# A nanobody against a nuclease-related domain protein from Bacillaceae

The nanobody covers a surface built from several strands, the N-terminal segment, and the end of a helix with its following loop. The target is a nuclease-related domain-containing protein from Bacillaceae. All structures and binding effects here come from computation, not experiment.

Target sequence: MIVKERKVPLSILKLRALAHRLPQSHPKIPSIMNELKKREAGFKGESAIDFPLSFLEPKNYFIFHDLRLQDQSRFFQMDTLLVSKKFALIIEVKNIAGSIYFDPHFNQLIRKKEGKETAFPDPIIQVSRQESQLKNWFLKNGFSALPILSLVVISNPQTIIHTSPENRKLHYKVIHRDMLPSNINRIEQSIKNPNIL

Starting nanobody: EVQLAESGGGLVEPGGSLRLSCAASGRISRSTLFGWGRQAPGKQRELVATILSEDFQMYVDSVKGRFTISRDNAKNTVYLQMNSLKPEDTAVYYCNAIRFEPDSDPYESWGQGTQVTVSS

Numbering is sequential along each chain, with no antibody scheme. The target presents hydrophobic side chains at Val3, Phe62, Phe64, Leu67, Val83 and Phe143, interspersed with the basic Lys4, Lys7, Arg68 and Lys85. At the start, CDR1 rests on Val3 and Phe64, CDR2 covers Phe62, residues 83 to 85 and Phe143, and CDR3 stretches from the N-terminal segment to Arg68. Each trial modifies the working design, the best so far, and is compared with it.

## CDR3 and the N-terminal segment

The first trial makes Arg99→Ile + Ser104→Gly in CDR3, and predicted affinity is higher. Position 99 has no stable contact with either side chain, but where Ser104 only grazed the target's Lys4, Gly104 forms a backbone hydrogen bond to it. Glycine may allow a backbone conformation that serine disfavors, although the two replacements cannot be separated. The nanobody also shifts: Leu33 trades the target's Phe64 for Phe143, Thr50 reaches Phe143 and Leu47 reaches Asn141, while Val60 leaves Gly142 and Phe100 leaves Lys4. Both replacements enter the working design.

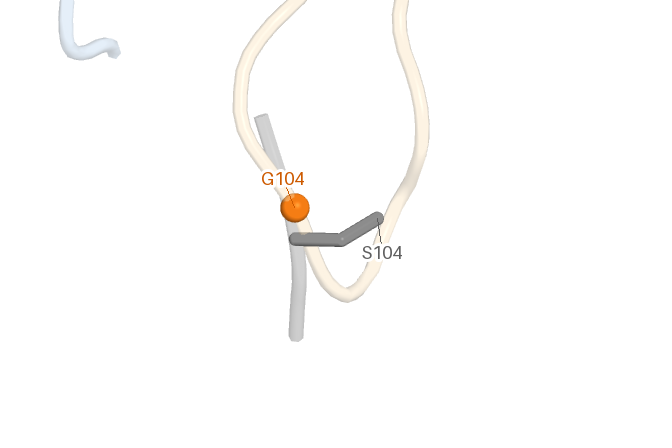
Ser104→Gly, with no target residue near enough to draw; close-ups show the old side chain in gray, the new in orange and target residues in blue. Throughout, dashed lines are the polar contacts of just the one model drawn; a bond that most other predictions lack is treated as absent in the text.

## The hydrophobic face of the strands

Leu33→Val + Phe56→Leu, in CDR1 and CDR2, is expected to reduce affinity sharply. Leu33 lay against the target's Phe143, and Phe56 across Val83, Ser84 and Lys85. The variant has no reliable placement, so its contacts cannot be read. Both side chains stay hydrophobic but shrink, which could leave gaps at two places.

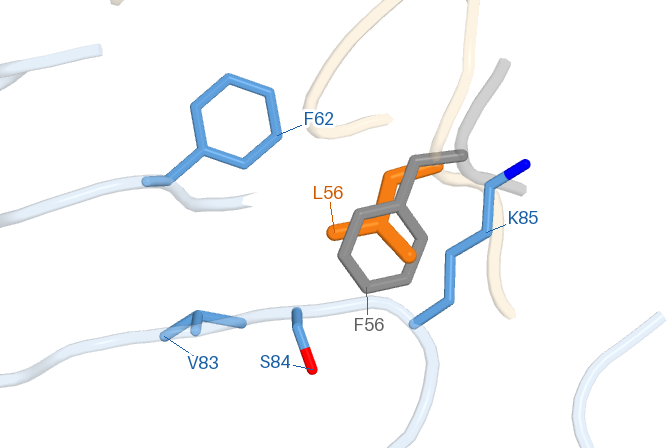
Phe56→Leu beside the target's Phe62, Val83, Ser84 and Lys85.

With Leu52→Met + Phe100→Met, in CDR2 and CDR3, predicted binding is much weaker. Leu52 sat on the target's Phe62, while Phe100 gathered Val3, Phe64 and Leu67 around its ring. No dependable complex emerges. Flexible methionines may be poor substitutes for a branched side chain and a flat ring, but either replacement could be responsible.

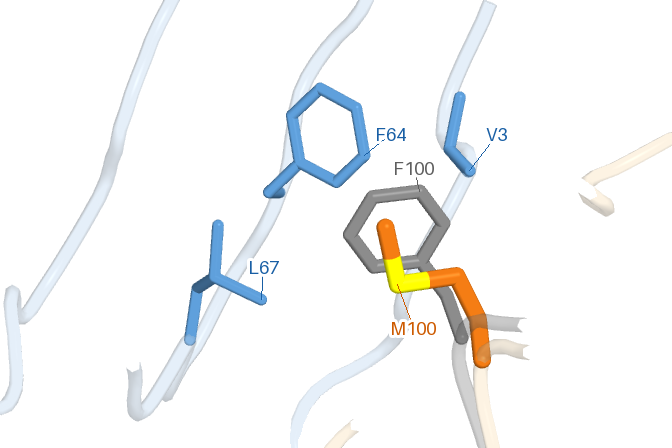
Phe100→Met with the target's Val3, Phe64 and Leu67.

For Arg30→Leu + Leu52→Phe, the predicted effect is negative. Position 30 in CDR1 only brushes the target's Met1, before and after. Phe52 keeps Phe62 and adds Val83 and Phe143, yet the Leu33 contact with Phe143, the Ile98 contact with Asn141 and the Gly104 hydrogen bond to Lys4 all disappear. The larger ring may gain its contacts at its neighbors' expense, though it is not tested alone.

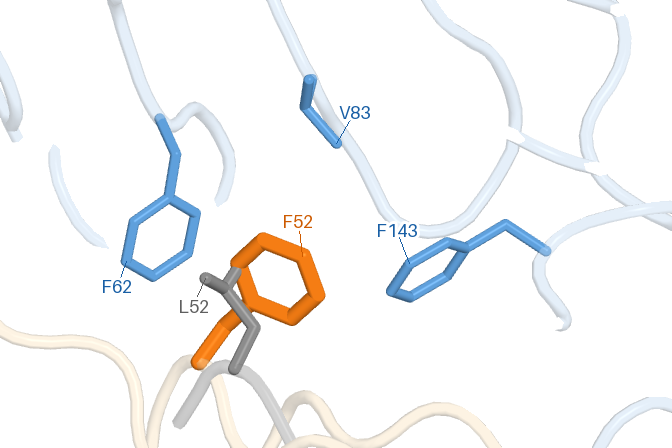
Leu52→Phe among the target's Phe62, Val83 and Phe143.

Phe100→Asn, on its own, is predicted to be very harmful. The ring that bridged the target's Val3, Phe64 and Leu67 gives way to a small amide, and the nanobody can no longer be placed with confidence. These side chains offer asparagine no hydrogen-bonding partner, so I read the site as needing a sizeable nonpolar group.

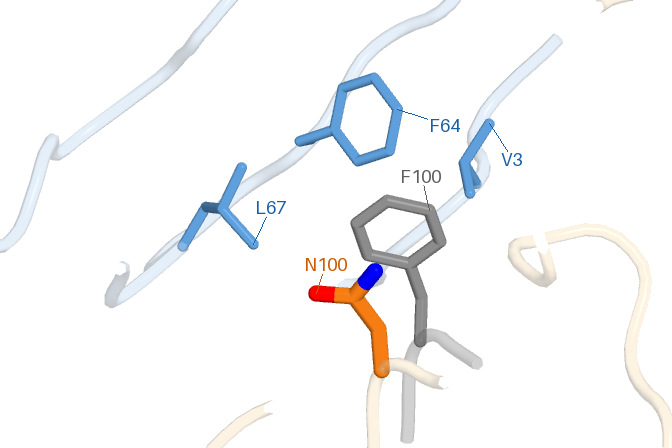
Phe100→Asn laid onto the earlier design's pose, with the target's Val3, Phe64 and Leu67.

Predicted affinity is far lower with Phe56→Asp + Phe100→Leu. Both rings go, one from the target's residues 83 to 85 and one from the cluster around Phe64, and the binding geometry becomes uncertain. Aspartate could in principle pair with Lys85, but it cannot cover Val83 as a ring does, and leucine offers less surface than phenylalanine. How the loss divides between them is unknown.

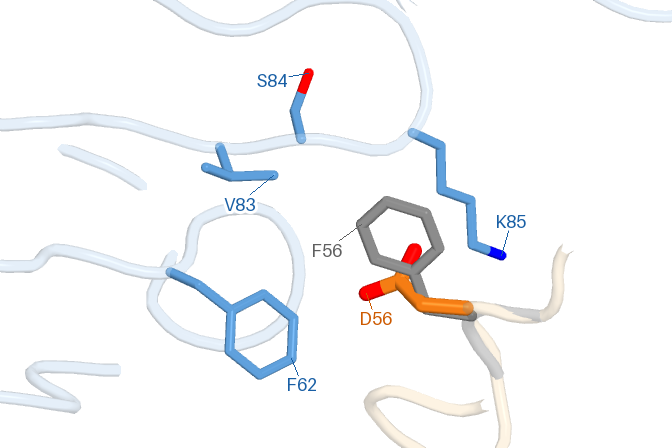
Phe56→Asp laid onto the earlier design's pose, near the target's Phe62, Val83, Ser84 and Lys85.

Within CDR2, Leu52→Arg + Phe56→Met has a strongly negative predicted effect. The originals covered the target's Phe62 and residues 83 to 85; the variant finds no convincing position. Arginine would bring a charge onto a nonpolar patch just as the neighboring ring is removed, and either could be costly. The working design still carries only the first trial's replacements.

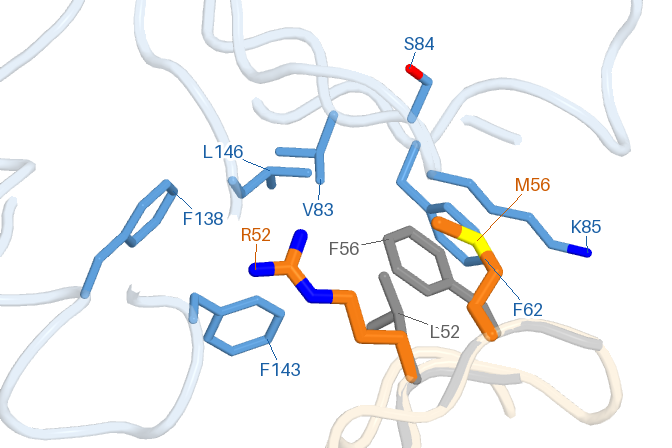
Leu52→Arg + Phe56→Met laid onto the earlier design's pose, with the target's Phe62, Val83, Ser84, Lys85, Phe138, Phe143 and Leu146.

## CDR3 at the target's Leu67 and Leu69

Pro106→Glu is expected to reduce affinity. Proline nestled against the target's Leu67 and Leu69, whereas glutamate makes a salt bridge with Lys4, and the whole nanobody moves. Leu33 returns from Phe143 to Phe64, Val60 regains Gly142 and Asp61 hydrogen-bonds to Ser144, but Leu47 loses Asn141 and Ile98 loses Trp137. The new polar interactions apparently do not repay the lost packing.

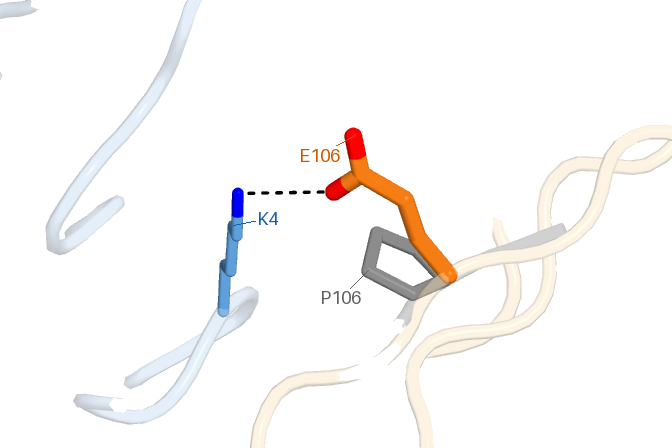
Pro106→Glu and the target's Lys4, with the old binder laid onto the new pose.

With Pro106→Trp, predicted binding is far weaker. No trustworthy arrangement replaces the proline's contact with the two target leucines. Since a bulky hydrophobe fares even worse than glutamate, proline's compact shape, or its restraint on the loop backbone, probably matters.

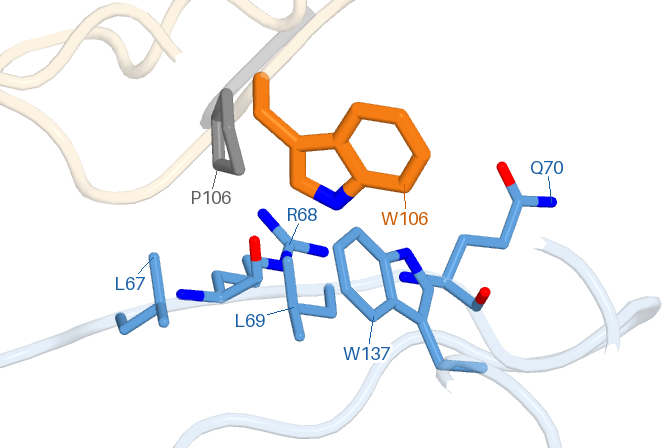
Pro106→Trp near the target's Leu67, Arg68, Leu69, Gln70 and Trp137.

## CDR1, CDR2 and the loop after the helix

The predicted effect of Leu33→His is strongly negative. Leucine packed against the target's Phe143, and with histidine the complex is too uncertain to interpret. A polar, planar imidazole probably fits poorly where an aliphatic side chain met that ring.

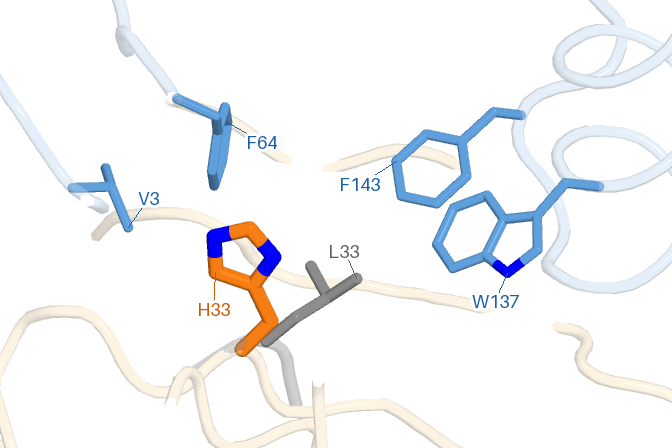
Leu33→His among the target's Val3, Phe64, Trp137 and Phe143.

Ser31→Gly, also in CDR1, is predicted to be helpful. Serine rested on the target's Val3, while glycine merely skims Met1 and Val3. Lighter contact does not itself explain a gain; perhaps the loop settles more easily without the side chain. Gly31 is carried forward.

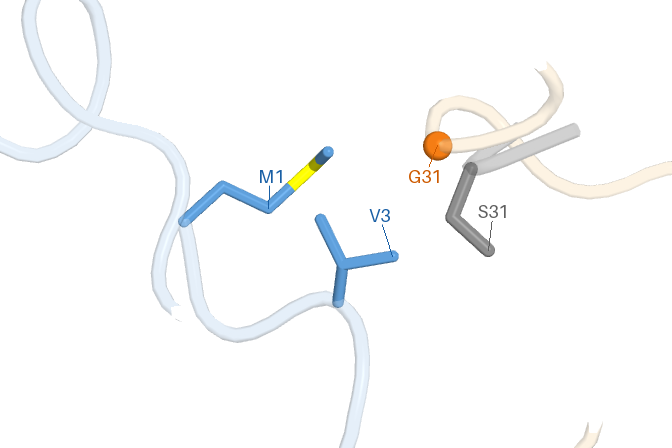
Ser31→Gly next to the target's Met1 and Val3.

Thr50→Val + Met58→Asn, both in CDR2, is expected to enhance affinity. Valine swaps threonine's hydroxyl for a methyl, keeping the target's Phe143 and adding Gly142. Asn58 gives up methionine's packing on Phe143, Ala145 and Leu146 for a hydrogen bond to the Gly142 backbone. The pair seems to suit a loop that offers both a ring and accessible main chain, though neither can be credited alone. Both join the working design.

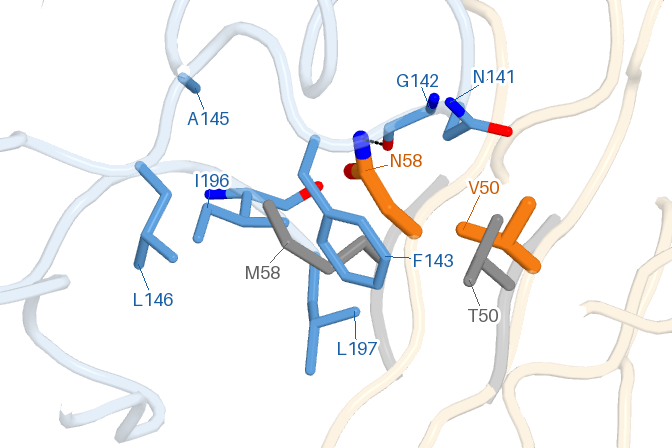
Thr50→Val + Met58→Asn with the target's Asn141, Gly142, Phe143, Ala145, Leu146, Ile196 and Leu197.

Leu33→Val returns, now by itself, and predicted affinity is lower. Valine still touches the target's Phe143, so the contact partner does not explain the drop; the shorter side chain may fill the space less well. The loss is milder than when it was paired with Phe56→Leu, which hints that Phe56 matters too, although the working design has changed in between.

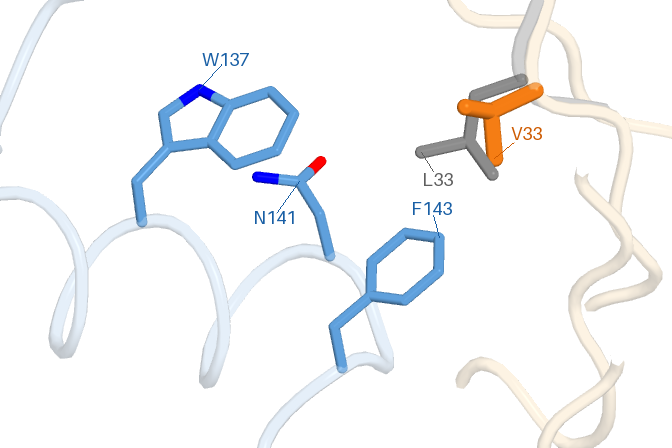
Leu33→Val beside the target's Trp137, Asn141 and Phe143.

## The CDR3 backbone and the flank of CDR2

Gly104→Glu is predicted to be harmful. The glycine's backbone hydrogen bond to the target's Lys4 is lost, and glutamate only grazes that lysine, forming no salt bridge. Pro102 picks up a backbone hydrogen bond to Lys4, apparently without compensating. Neither serine nor glutamate makes the bond from position 104, which supports a conformational role for glycine.

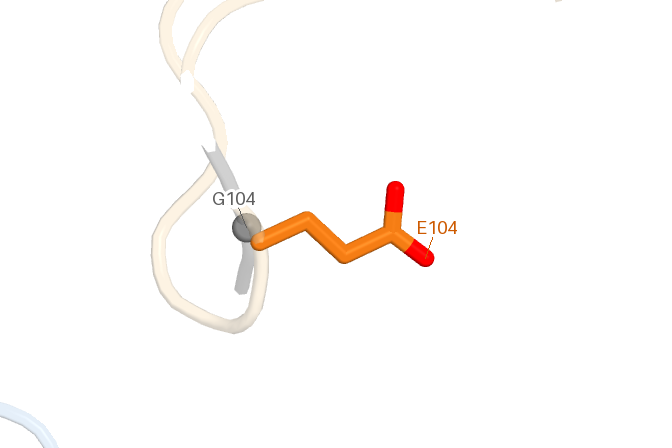
Gly104→Glu, with no target residue close enough to be drawn.

For Tyr59→Val in CDR2, predicted binding is much weaker. Neither residue has a lasting contact with the target, so the interface gives no direct explanation. Tyrosine may support the nanobody's own fold next to Asn58.

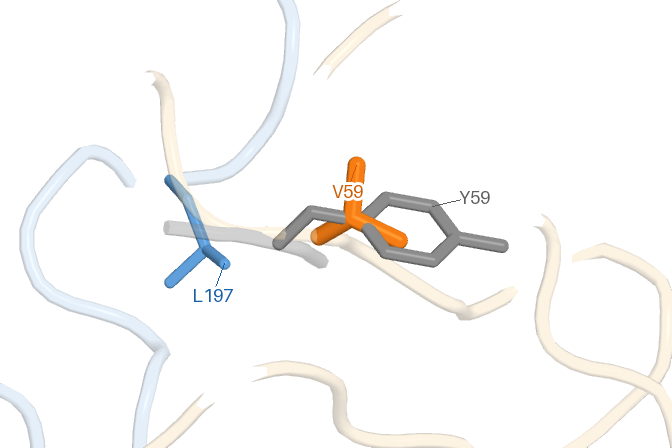
Tyr59→Val and the target's Leu197.

## What this target wants from a binder

The best design overall combines Ser31→Gly + Thr50→Val + Met58→Asn + Arg99→Ile + Ser104→Gly. Its predicted affinity is much higher than that of the starting nanobody, and its interface is modelled with confidence.

Final sequence: EVQLAESGGGLVEPGGSLRLSCAASGRISRGTLFGWGRQAPGKQRELVAVILSEDFQNYVDSVKGRFTISRDNAKNTVYLQMNSLKPEDTAVYYCNAIIFEPDGDPYESWGQGTQVTVSS

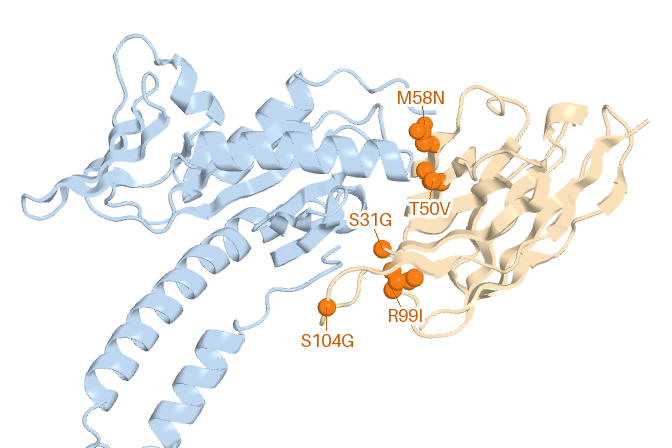
The whole final complex, with the target pale blue, the nanobody pale orange and the side chains that differ from the start as orange spheres.

The predictions favor hydrophobic side chains matched in size to each site: Phe100 on the target's Val3, Phe64 and Leu67, Leu33 on Phe143, and compact Pro106 on Leu67 and Leu69. They also favor keeping Leu52 on Phe62 and Phe56 across residues 83 to 85, though these were only ever changed alongside another position. Val50 and Ile98 extend the packing to the target's Phe143 and Trp137, respectively.

Around this core, the modelled polar contacts are specific. The nanobody's Asn58 hydrogen-bonds to the Gly142 backbone and Gly104 to Lys4, while Asp103 and Asp105 form salt bridges with Lys7 and Arg68. Glycine is preferred at 31 and 104, and tyrosine at 59 despite its lack of steady contact.

The predictions argue against polar residues at 33 or 100, shortening Leu33, enlarging Pro106, and adding glutamate at 104 or 106 simply because a target lysine is near. A new contact is worth judging by what the rest of the interface gives up for it.